# Side-chain preferences of a minibinder against an LssY C-terminal domain

The binder covers a surface of its target, an LssY C-terminal domain-containing protein, where helix, strand and loop meet. Methionine and aromatic side chains lie there among polar and acidic groups. The binder is a 70-residue miniprotein that faces this surface mainly with its strands and their connecting loops.

Target sequence: DLTSLRAAIERLPCCATDAGGTAQADPLNAVGIGQFSDIGAALVRRNYRRDAHESDLSQRVFGRTPDFVMRKQAQAGSPATWIRGWLAPLRYQGQLVFVAQVGRPVGGRFVPRNDPHLILQGNVDEARNYLIQDLMYSGGLDKLGFTNGVGAAPYSQPRTTLDGATYYTDGLRAVVFFATRPRSMSDVEFLDWVPYLSEHDIPPPGDPADAHQ

Starting binder sequence: MEKPLLEIRTKRRTFDVFANPKNIVVFSRRALFIIKKPKPSIKLTEEDIEEVLKILRKYLPEDETITIER

Predicted structure:
Amino acid sequence: DLTSLRAAIERLPCCATDAGGTAQADPLNAVGIGQFSDIGAALVRRNYRRDAHESDLSQRVFGRTPDFVMRKQAQAGSPATWIRGWLAPLRYQGQLVFVAQVGRPVGGRFVPRNDPHLILQGNVDEARNYLIQDLMYSGGLDKLGFTNGVGAAPYSQPRTTLDGATYYTDGLRAVVFFATRPRSMSDVEFLDWVPYLSEHDIPPPGDPADAHQ
Amino acid sequence: MEKPLLEIRTKRRTFDVFANPKNIVVFSRRALFIIKKPKPSIKLTEEDIEEVLKILRKYLPEDETITIER
């Protein structure tokens, strides 16, 4: 049931590790539930394509590199969002559960997408929320809930990830259930899990100029 | 393709408003608000709109003018 699923998702690791398993890497700030074909279709409708780079292989969950990597392709005004996903050892009503990292590079849409040294932009909540909006527009979002599990890292004490990058977060995971047929935005069910209300539309002081509008 | 129930505009942004019986969803390119309705209803009521405006004023710069487009 949904209560057991919430608890299981909250027990998933907060974060990836490096290849050696000793250093903490990027946060696992999203979970996807559904059939792989439904997940793929929703993301492709929003211009995400499979696009794994060598740097993605430095992120390990469950002892392995990502099971898939998607990147939103370049368009005017589009942010350079990436999604790294791992199949979790969980099932919900026969559906697979994927845990994921959602991030954007410092510099936003102005950074060449083939740049070999992309650095995680610190406001990972904004990246997570942008993916939610993309999925709502795709017609592929059935349900949405938020869980704990990442662990809060306030702007004043940001968490370190690989390559000296830092991030801050409310500590929540967005949990997305993918629809098997198109849904309108008004049809999306919002689960009564951890309550969510976005705090700001504008990044806190000290972030790089926002280029991913 | 579904249109929003309401658009709220500022000089810099447009917020699209959607709803179901229990929730109001407000989003722009950079923001997402999932707001519980004061009273569940099929319609987007004036009370619902007031709740959205209260939240938007709290989080937008005070010099940013808000216009509702129905």
């Amino acid at each position: 049931d949904l209560t057991s699923l919430r608890a299981a998702i909250e027990r998933l690791p907060c974060c990836a590790t490096d290849a050696g398993g000793t250093a903490q890497a990027d946060p696992l700030n999203a979970v996807g539930i559904g059939q792989f074909s439904d997940i793929g279709a929703a993301l492709v409708r929003r211009n995400y394509r499979r696009d794994a780079h060598e740097s993605d292989l430095s992120q390990r969950v469950f002892g392995r590199t990502p099971d898939f990597v998607m990147r939103k392709q370049a368009q005017a005004g589009s942010p350079a969002t990436w999604i790294r996903g791992w199949l979790a050892p969980l099932r919900y009503q026969g559906q697979l559960v994927f845990v994921a990292q959602v991030g954007r590079p410092v510099g936003g849409r102005f950074v060449p997408r083939n740049d070999p040294h992309l650095i995680l932009q610190g406001n990972v909540d904004e990246a997570r929320n942008y993916l939610i909006q993309d999925l709502m527009y795709s017609g592929g979002l059935d349900k949405l809930g938020f869980t704990n599990g990442v662990g809060a890292a306030p702007y004043s004490q940001p968490r370190t990830t690989l390559d000296g990058a830092t991030y801050y977060t409310d500590g929540l995971r967005a949990v997305v259930f993918f629809a098997t047929r198109p849904r309108s935005m008004s049809d999306v069910e919002f689960l009564d899990w951890v309550p969510y209300l976005s705090e700001h539309d504008i990044p806190p002081p000290g972030d790089p100029a926002d280029a991913h509008q | 393709m579904e249109k929003p129930l309401l658009e709220i505009r500022t000089k810099r942004r447009t917020f699209d408003v959607f709803a179901n019986p229990k929730n109001i969803v407000v989003f722009s390119r950079r923001a997402l608000f999932i707001i519980k309705k004061p009273k569940p209803s099929i319609k987007l009521t004036e009370e619902d709109i007031e709740e959205v405006l209260k939240i938007l004023r709290k989080y937008l710069p005070e010099d940013e003018t808000i216009t509702i487009e129905r």

Binding was never measured, and every structure and effect described here is a computational prediction. Each variant is made from, and compared with, the best design so far, called the incumbent. Mutated residues always belong to the binder, and residues numbered above 100 to the target.

(1) Asn23, a strand residue resting against target Phe190, is mutated to Leu. The mutation seems not to matter for predicted binding, and the starting design remains the incumbent. Leucine keeps the Phe190 contact, while binder Asn20 loses its hydrogen bond to the Val188 backbone. Greater hydrophobicity alone appears to bring no net benefit here.

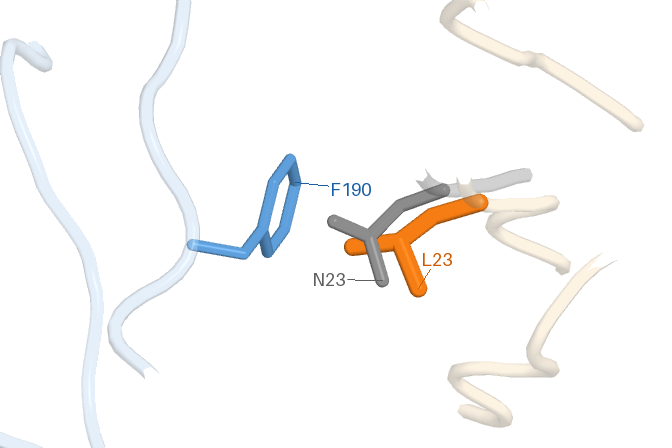
Asn23 to Leu beside Phe190, with the old side chain in gray, the new one in orange and the target in blue. The close-ups each come from a single predicted structure, whose polar contacts are dashed; the discussion ignores those that don't recur across predictions.

(2) Three loop mutations come together: Glu2 to Arg, Ser28 to Arg and Arg30 to Lys. Glu2 hydrogen-bonds to the backbone of target Met185, the Ser28 backbone bonds to Gln133, and Arg30 forms salt bridges with Glu126 and Asp210. Modelled against the target, the variant shows a loss in affinity and is discarded. Its placement is too uncertain to assign new contacts. Disruption of those polar links is a plausible cause, though no single mutation can be blamed.

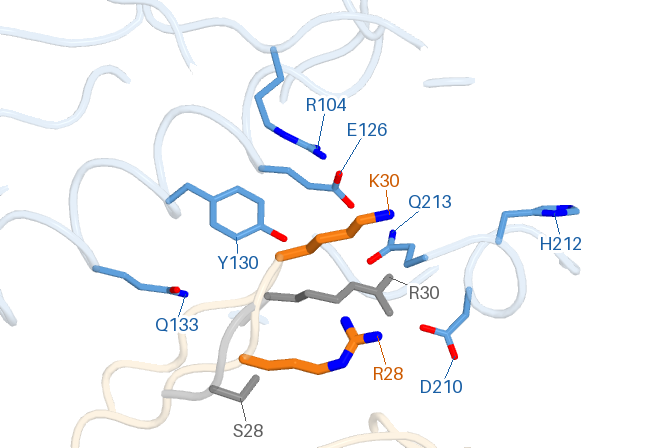
Arg30 to Lys and Ser28 to Arg, with target residues including Glu126, Gln133 and Asp210.

(3) Ile55, a helix residue with no consistent target contact, is mutated to Leu. Introduced into this binder, leucine is a neutral change for predicted binding and is not retained. It reaches target Leu197, but this added hydrophobic contact apparently counts for little.

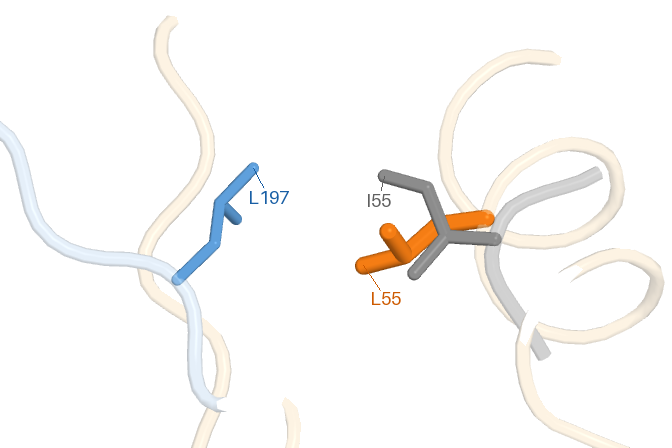
Ile55 to Leu, with target Leu197.

(4) This variant combines Ala19 to Arg, Ile49 to Leu and Glu51 to Arg. Ala19, in a loop, grazes target Ser186, whereas the two helix residues have no stable contact with the target. Following these mutations, the binder is expected to bind more tightly, and it becomes the incumbent. Arg19 only brushes Met185 and Ser186, and the helix positions remain uninvolved. Elsewhere, binder Phe18 gains contact with Tyr137, Asn20 adds a bond to the Met185 backbone and contact with Phe190, and Val25 leaves Met136. The benefit may therefore be indirect, and it cannot be assigned to one mutation.

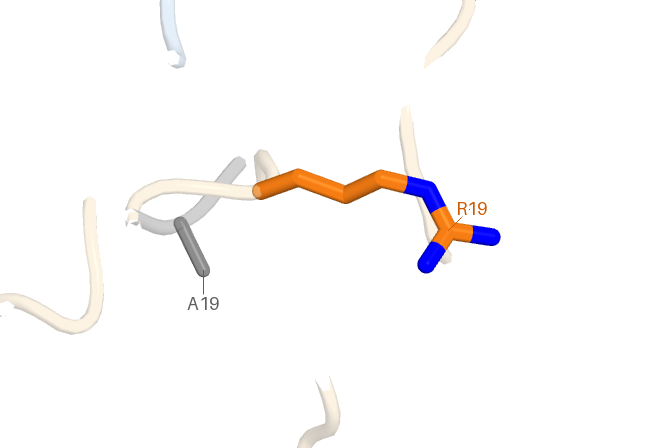
Ala19 to Arg, with no target residue near enough to be drawn.

(5) Arg29, a loop residue close to the like charge of target Arg109, is mutated to Gly. Taken alone, this variant may well bind as tightly as the incumbent, by prediction, and it is not adopted. Glycine lightly touches Tyr130 and Gln133, and binder Phe33 loses contact with Ser198. Removing the apparent repulsion seems insufficient by itself.

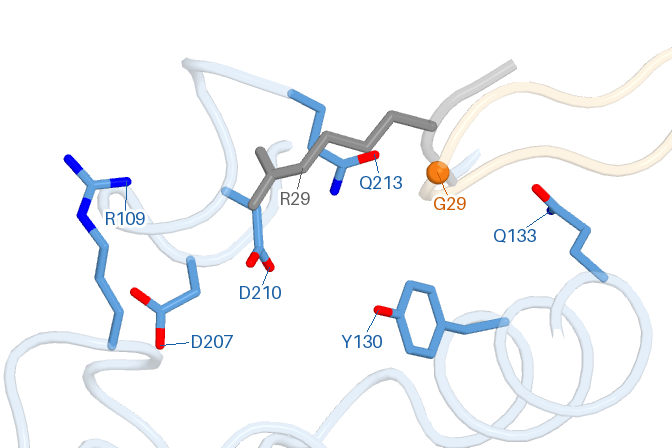
Arg29 to Gly, with target residues including Arg109, Tyr130 and Gln133.

(6) Phe27 to Leu is paired with Arg29 to Gly. Phe27, on a strand, lies against target Gln133, Met136, Tyr137 and Met185, and Arg29 is near Arg109. The pair seems to help predicted binding, and both are carried forward. Leu27 keeps all those partners except Met185, the Gly29 backbone hydrogen-bonds to Gln133, and binder Val25 regains Met136. Since glycine alone is neutral, leucine matters, either independently or in combination. Its smaller side chain may let the flexible loop settle against the target helix.

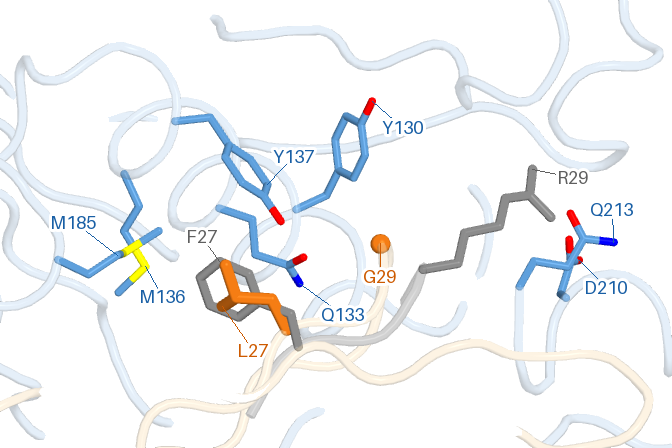
Phe27 to Leu and Arg29 to Gly, with target residues including Gln133, Met136, Tyr137 and Met185.

(7) The mutations are Leu32 to Tyr, Lys36 to Arg and Lys58 to Tyr. The strand residue Leu32 nestles among target Asn129, Ile132, Met136 and Tyr196, bonding to the last through its backbone. Lys36 forms a salt bridge with Asp192, and Lys58, in the helix, grazes Glu199. The computed result is a loss in affinity, so the incumbent stands. Tyr32 hydrogen-bonds to Asn129 but gives up Met136 and the backbone bond, Arg36 loses the salt bridge, and Tyr58 finds no lasting partner. An oversized ring at position 32 or the broken ion pair could each contribute.

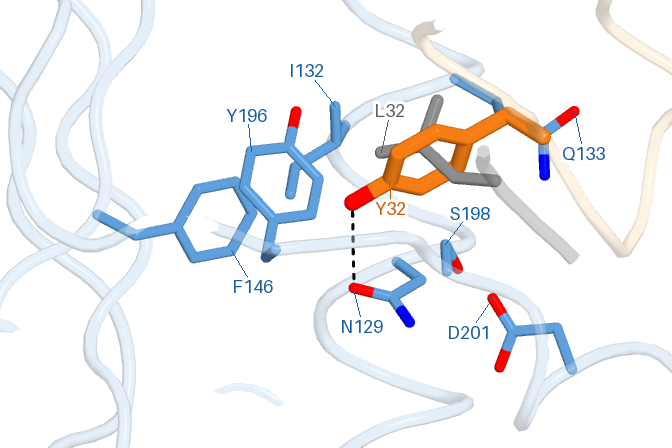
Leu32 to Tyr, with target residues including Asn129, Ile132, Gln133 and Tyr196.

(8) Glu2 to Tyr accompanies Phe33 to His. Glu2 touches target Met185 and bonds to its backbone, while the strand residue Phe33 rests on Ser198. Together the mutations are a setback for predicted binding, and neither is kept. Tyr2 contacts Tyr137 and Met185 without the hydrogen bond, His33 only skims Leu197, and binder Leu32 loses its backbone bond to Tyr196. The added packing probably fails to repay the lost bonds.

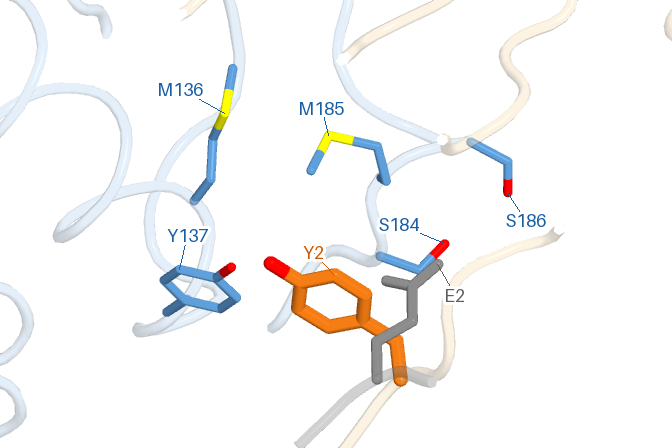
Glu2 to Tyr, with target residues including Tyr137 and Met185.

(9) Val25, on a strand against target Met136 and Phe190, is mutated to Tyr. Following this mutation, the binder is expected to bind less tightly, so valine stays. Tyrosine keeps Met136 and bonds to the Val188 backbone, but leaves Phe190. Binder Asn20 also loses Phe190 and its bond to Met185, and Pro21 loses Ser186. Although binder Glu2 and Arg19 gain hydrogen bonds, the large ring seems to unseat the neighbouring loop.

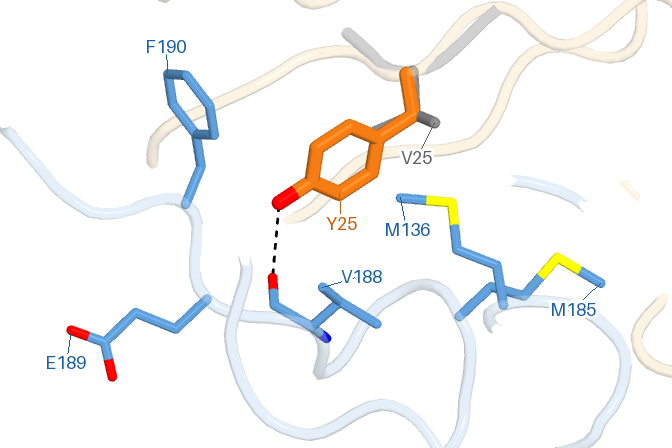
Val25 to Tyr, with target residues including Met136, Val188 and Phe190.

(10) Asn20 to Ile is combined with Tyr59 to Met. The loop residue Asn20 bonds to the target backbone at Met185 and Val188 and touches Phe190, whereas Tyr59, in the helix, scarcely reaches Glu126. This variant is predicted to bind far less tightly than the incumbent and is dropped. No reliable bound arrangement emerges. Isoleucine cannot make the amide's hydrogen bonds, which makes it the likelier cause, although its effect is not isolated.

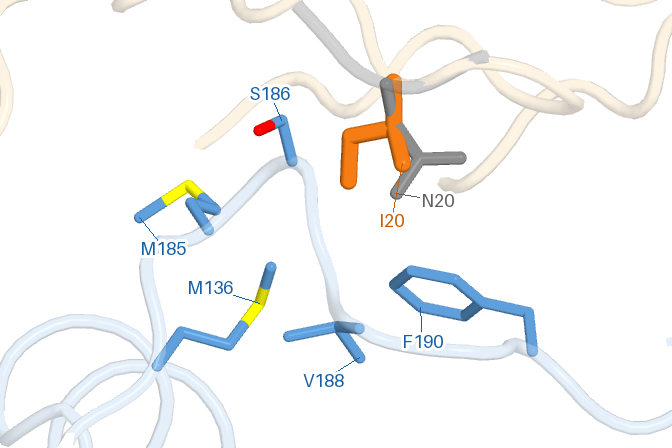
Asn20 to Ile, with target residues including Met185, Val188 and Phe190.

(11) Asn23, still against target Phe190, is mutated to His. This seems to help predicted binding, and the variant becomes the incumbent. Histidine retains Phe190, and binder Val25 gains contact with Met185. Given the neutral result for leucine in an earlier background, a flat, polar ring may suit the phenylalanine better than an aliphatic chain does.

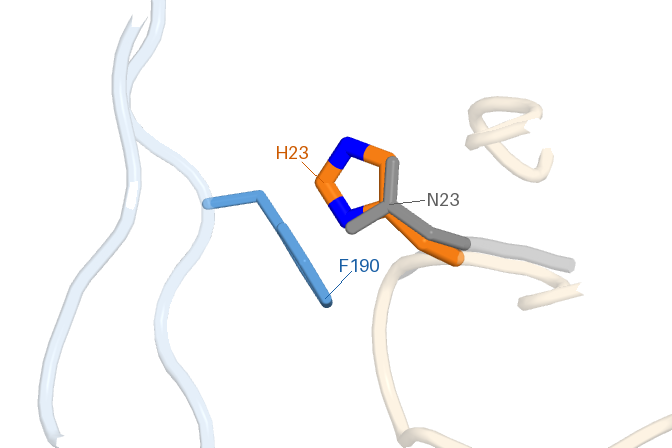
Asn23 to His, with target Phe190.

(12) Asp63, a loop residue without a regular target partner, is mutated to Glu. Modelled against the target, the variant shows no change in affinity and is set aside. Glutamate also finds no partner, consistent with a conservative exchange outside the interface.

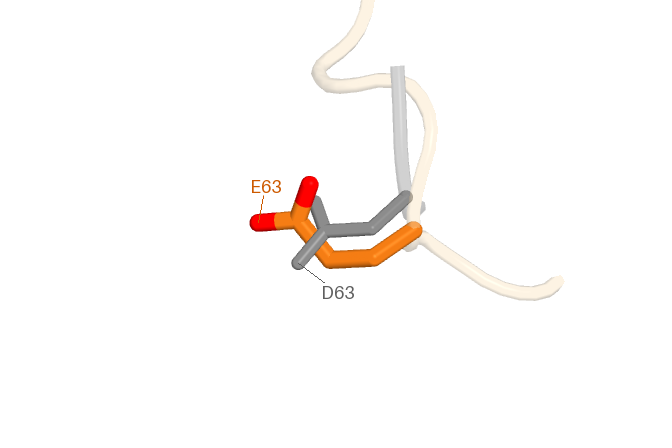
Asp63 to Glu, with no target residue within drawing distance.

(13) This variant carries Asp16 to Arg, Phe18 to Tyr and Ser28 to Asp. On one strand, Asp16 hydrogen-bonds to target Tyr137 and Phe18 touches Tyr137 and Met185, while in a loop the Ser28 backbone bonds to Gln133. Introduced together, the mutations are an improvement for predicted binding, and all are retained. Arg16 has no persistent contact, Tyr18 keeps only Met185, and Asp28 merely grazes Gln133. Binder Met1 gains Met185, but Val25 loses Met136, and Leu27 loses Met136 and Tyr137. These changes, mostly losses, do not explain the improvement.

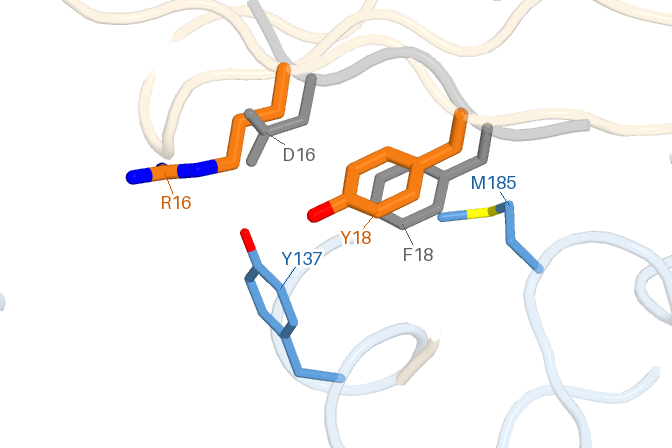
Phe18 to Tyr and Asp16 to Arg, with target Tyr137 and Met185.

(14) Ile34, a strand residue touching target Phe190 and Tyr196, is mutated to Tyr. The resulting binder is expected to bind less tightly, and isoleucine is kept. Tyrosine holds both partners and adds Leu144 and Phe146, while binder Leu27 regains Met136 and Tyr137. The contacts alone do not account for the loss, though crowding or burial of the hydroxyl might.

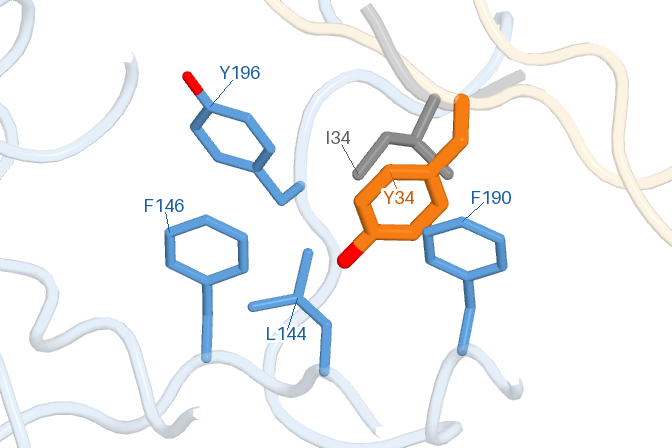
Ile34 to Tyr, with target Leu144, Phe146, Phe190 and Tyr196.

(15) Asn20 to Phe is paired with His23 to Met. Both original residues touch target Phe190, and Asn20 also bonds to the Met185 and Val188 backbone. The variant is predicted to bind far less tightly than the incumbent and is rejected. Both new side chains reach Phe190, and Phe20 also lies against Met185 and Ser186, but the bonds to the target backbone are gone. As with Ile20, loss of the amide is the probable cause, although Met23 may contribute.

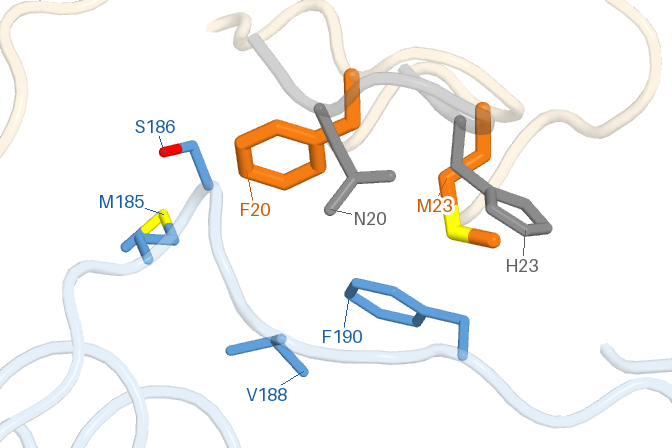
Asn20 to Phe and His23 to Met, with target Met185, Ser186, Val188 and Phe190.

(16) Lys54, a helix residue forming a salt bridge with target Glu199, is mutated to Arg. The exchange seems not to matter for predicted binding, and the incumbent is unchanged. Arginine makes no sustained contact, while binder Val25 regains Met136. The salt bridge may be worth little, or the recovered packing may offset its loss.

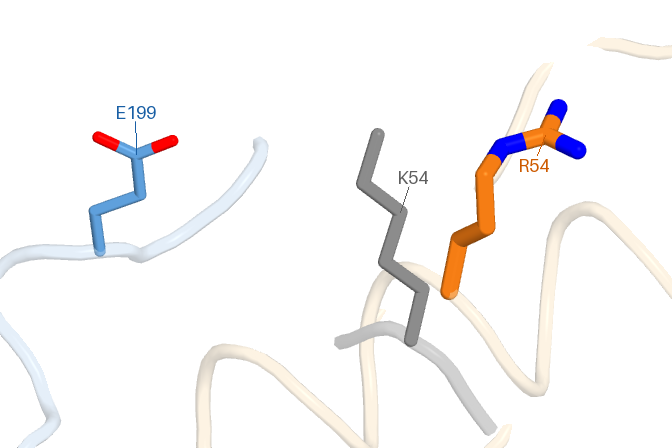
Lys54 to Arg, with target Glu199.

The best design overall is variant 13, which accumulates the mutations of variants 4, 6, 11 and 13. Its predicted binding is far better than that of the starting design, and its interface is modelled with confidence.

Final binder sequence: MEKPLLEIRTKRRTFRVYRNPKHIVVLDGRALFIIKKPKPSIKLTEEDLERVLKILRKYLPEDETITIER

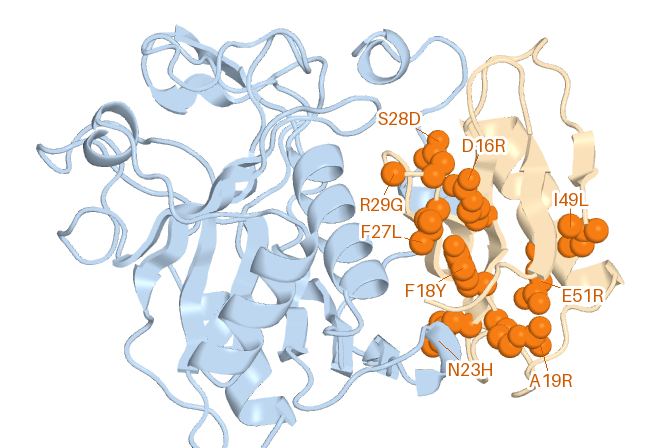
The final complex, with the target in pale blue, the binder in pale orange and side chains that differ from the start as orange spheres.

Against this target, the predictions favor hydrogen-bonded anchors around compact hydrophobic packing. The clearest anchor is a small amide at binder position 20, bonded to the target backbone at Met185 and Val188. Both variants replacing it with a hydrophobic residue fare far worse, although each carries a second mutation. The binder's own backbone supplies further bonds, from Gly29 and Ala31 to Gln133 and from Leu32 to Tyr196.

For packing, the predictions favor moderate aliphatic side chains on the binder's strands: Val25 against Met185 and Phe190, Leu27 against Gln133, Leu32 against Asn129, Ile132 and Met136, and Ile34 against Phe190 and Tyr196. Histidine is preferred at position 23, beside Phe190. Around this core, binder Met1, Glu2 and Tyr18 cover Met185, Arg30 and Lys54 pair with Glu126 and Glu199, and the helix rests on Ile202, though none of these contacts is shown to be essential. The predictions argue against hydrophobic replacements for Asn20 and against tyrosine at positions 25, 34 and possibly 32, even where the larger side chain adds contacts.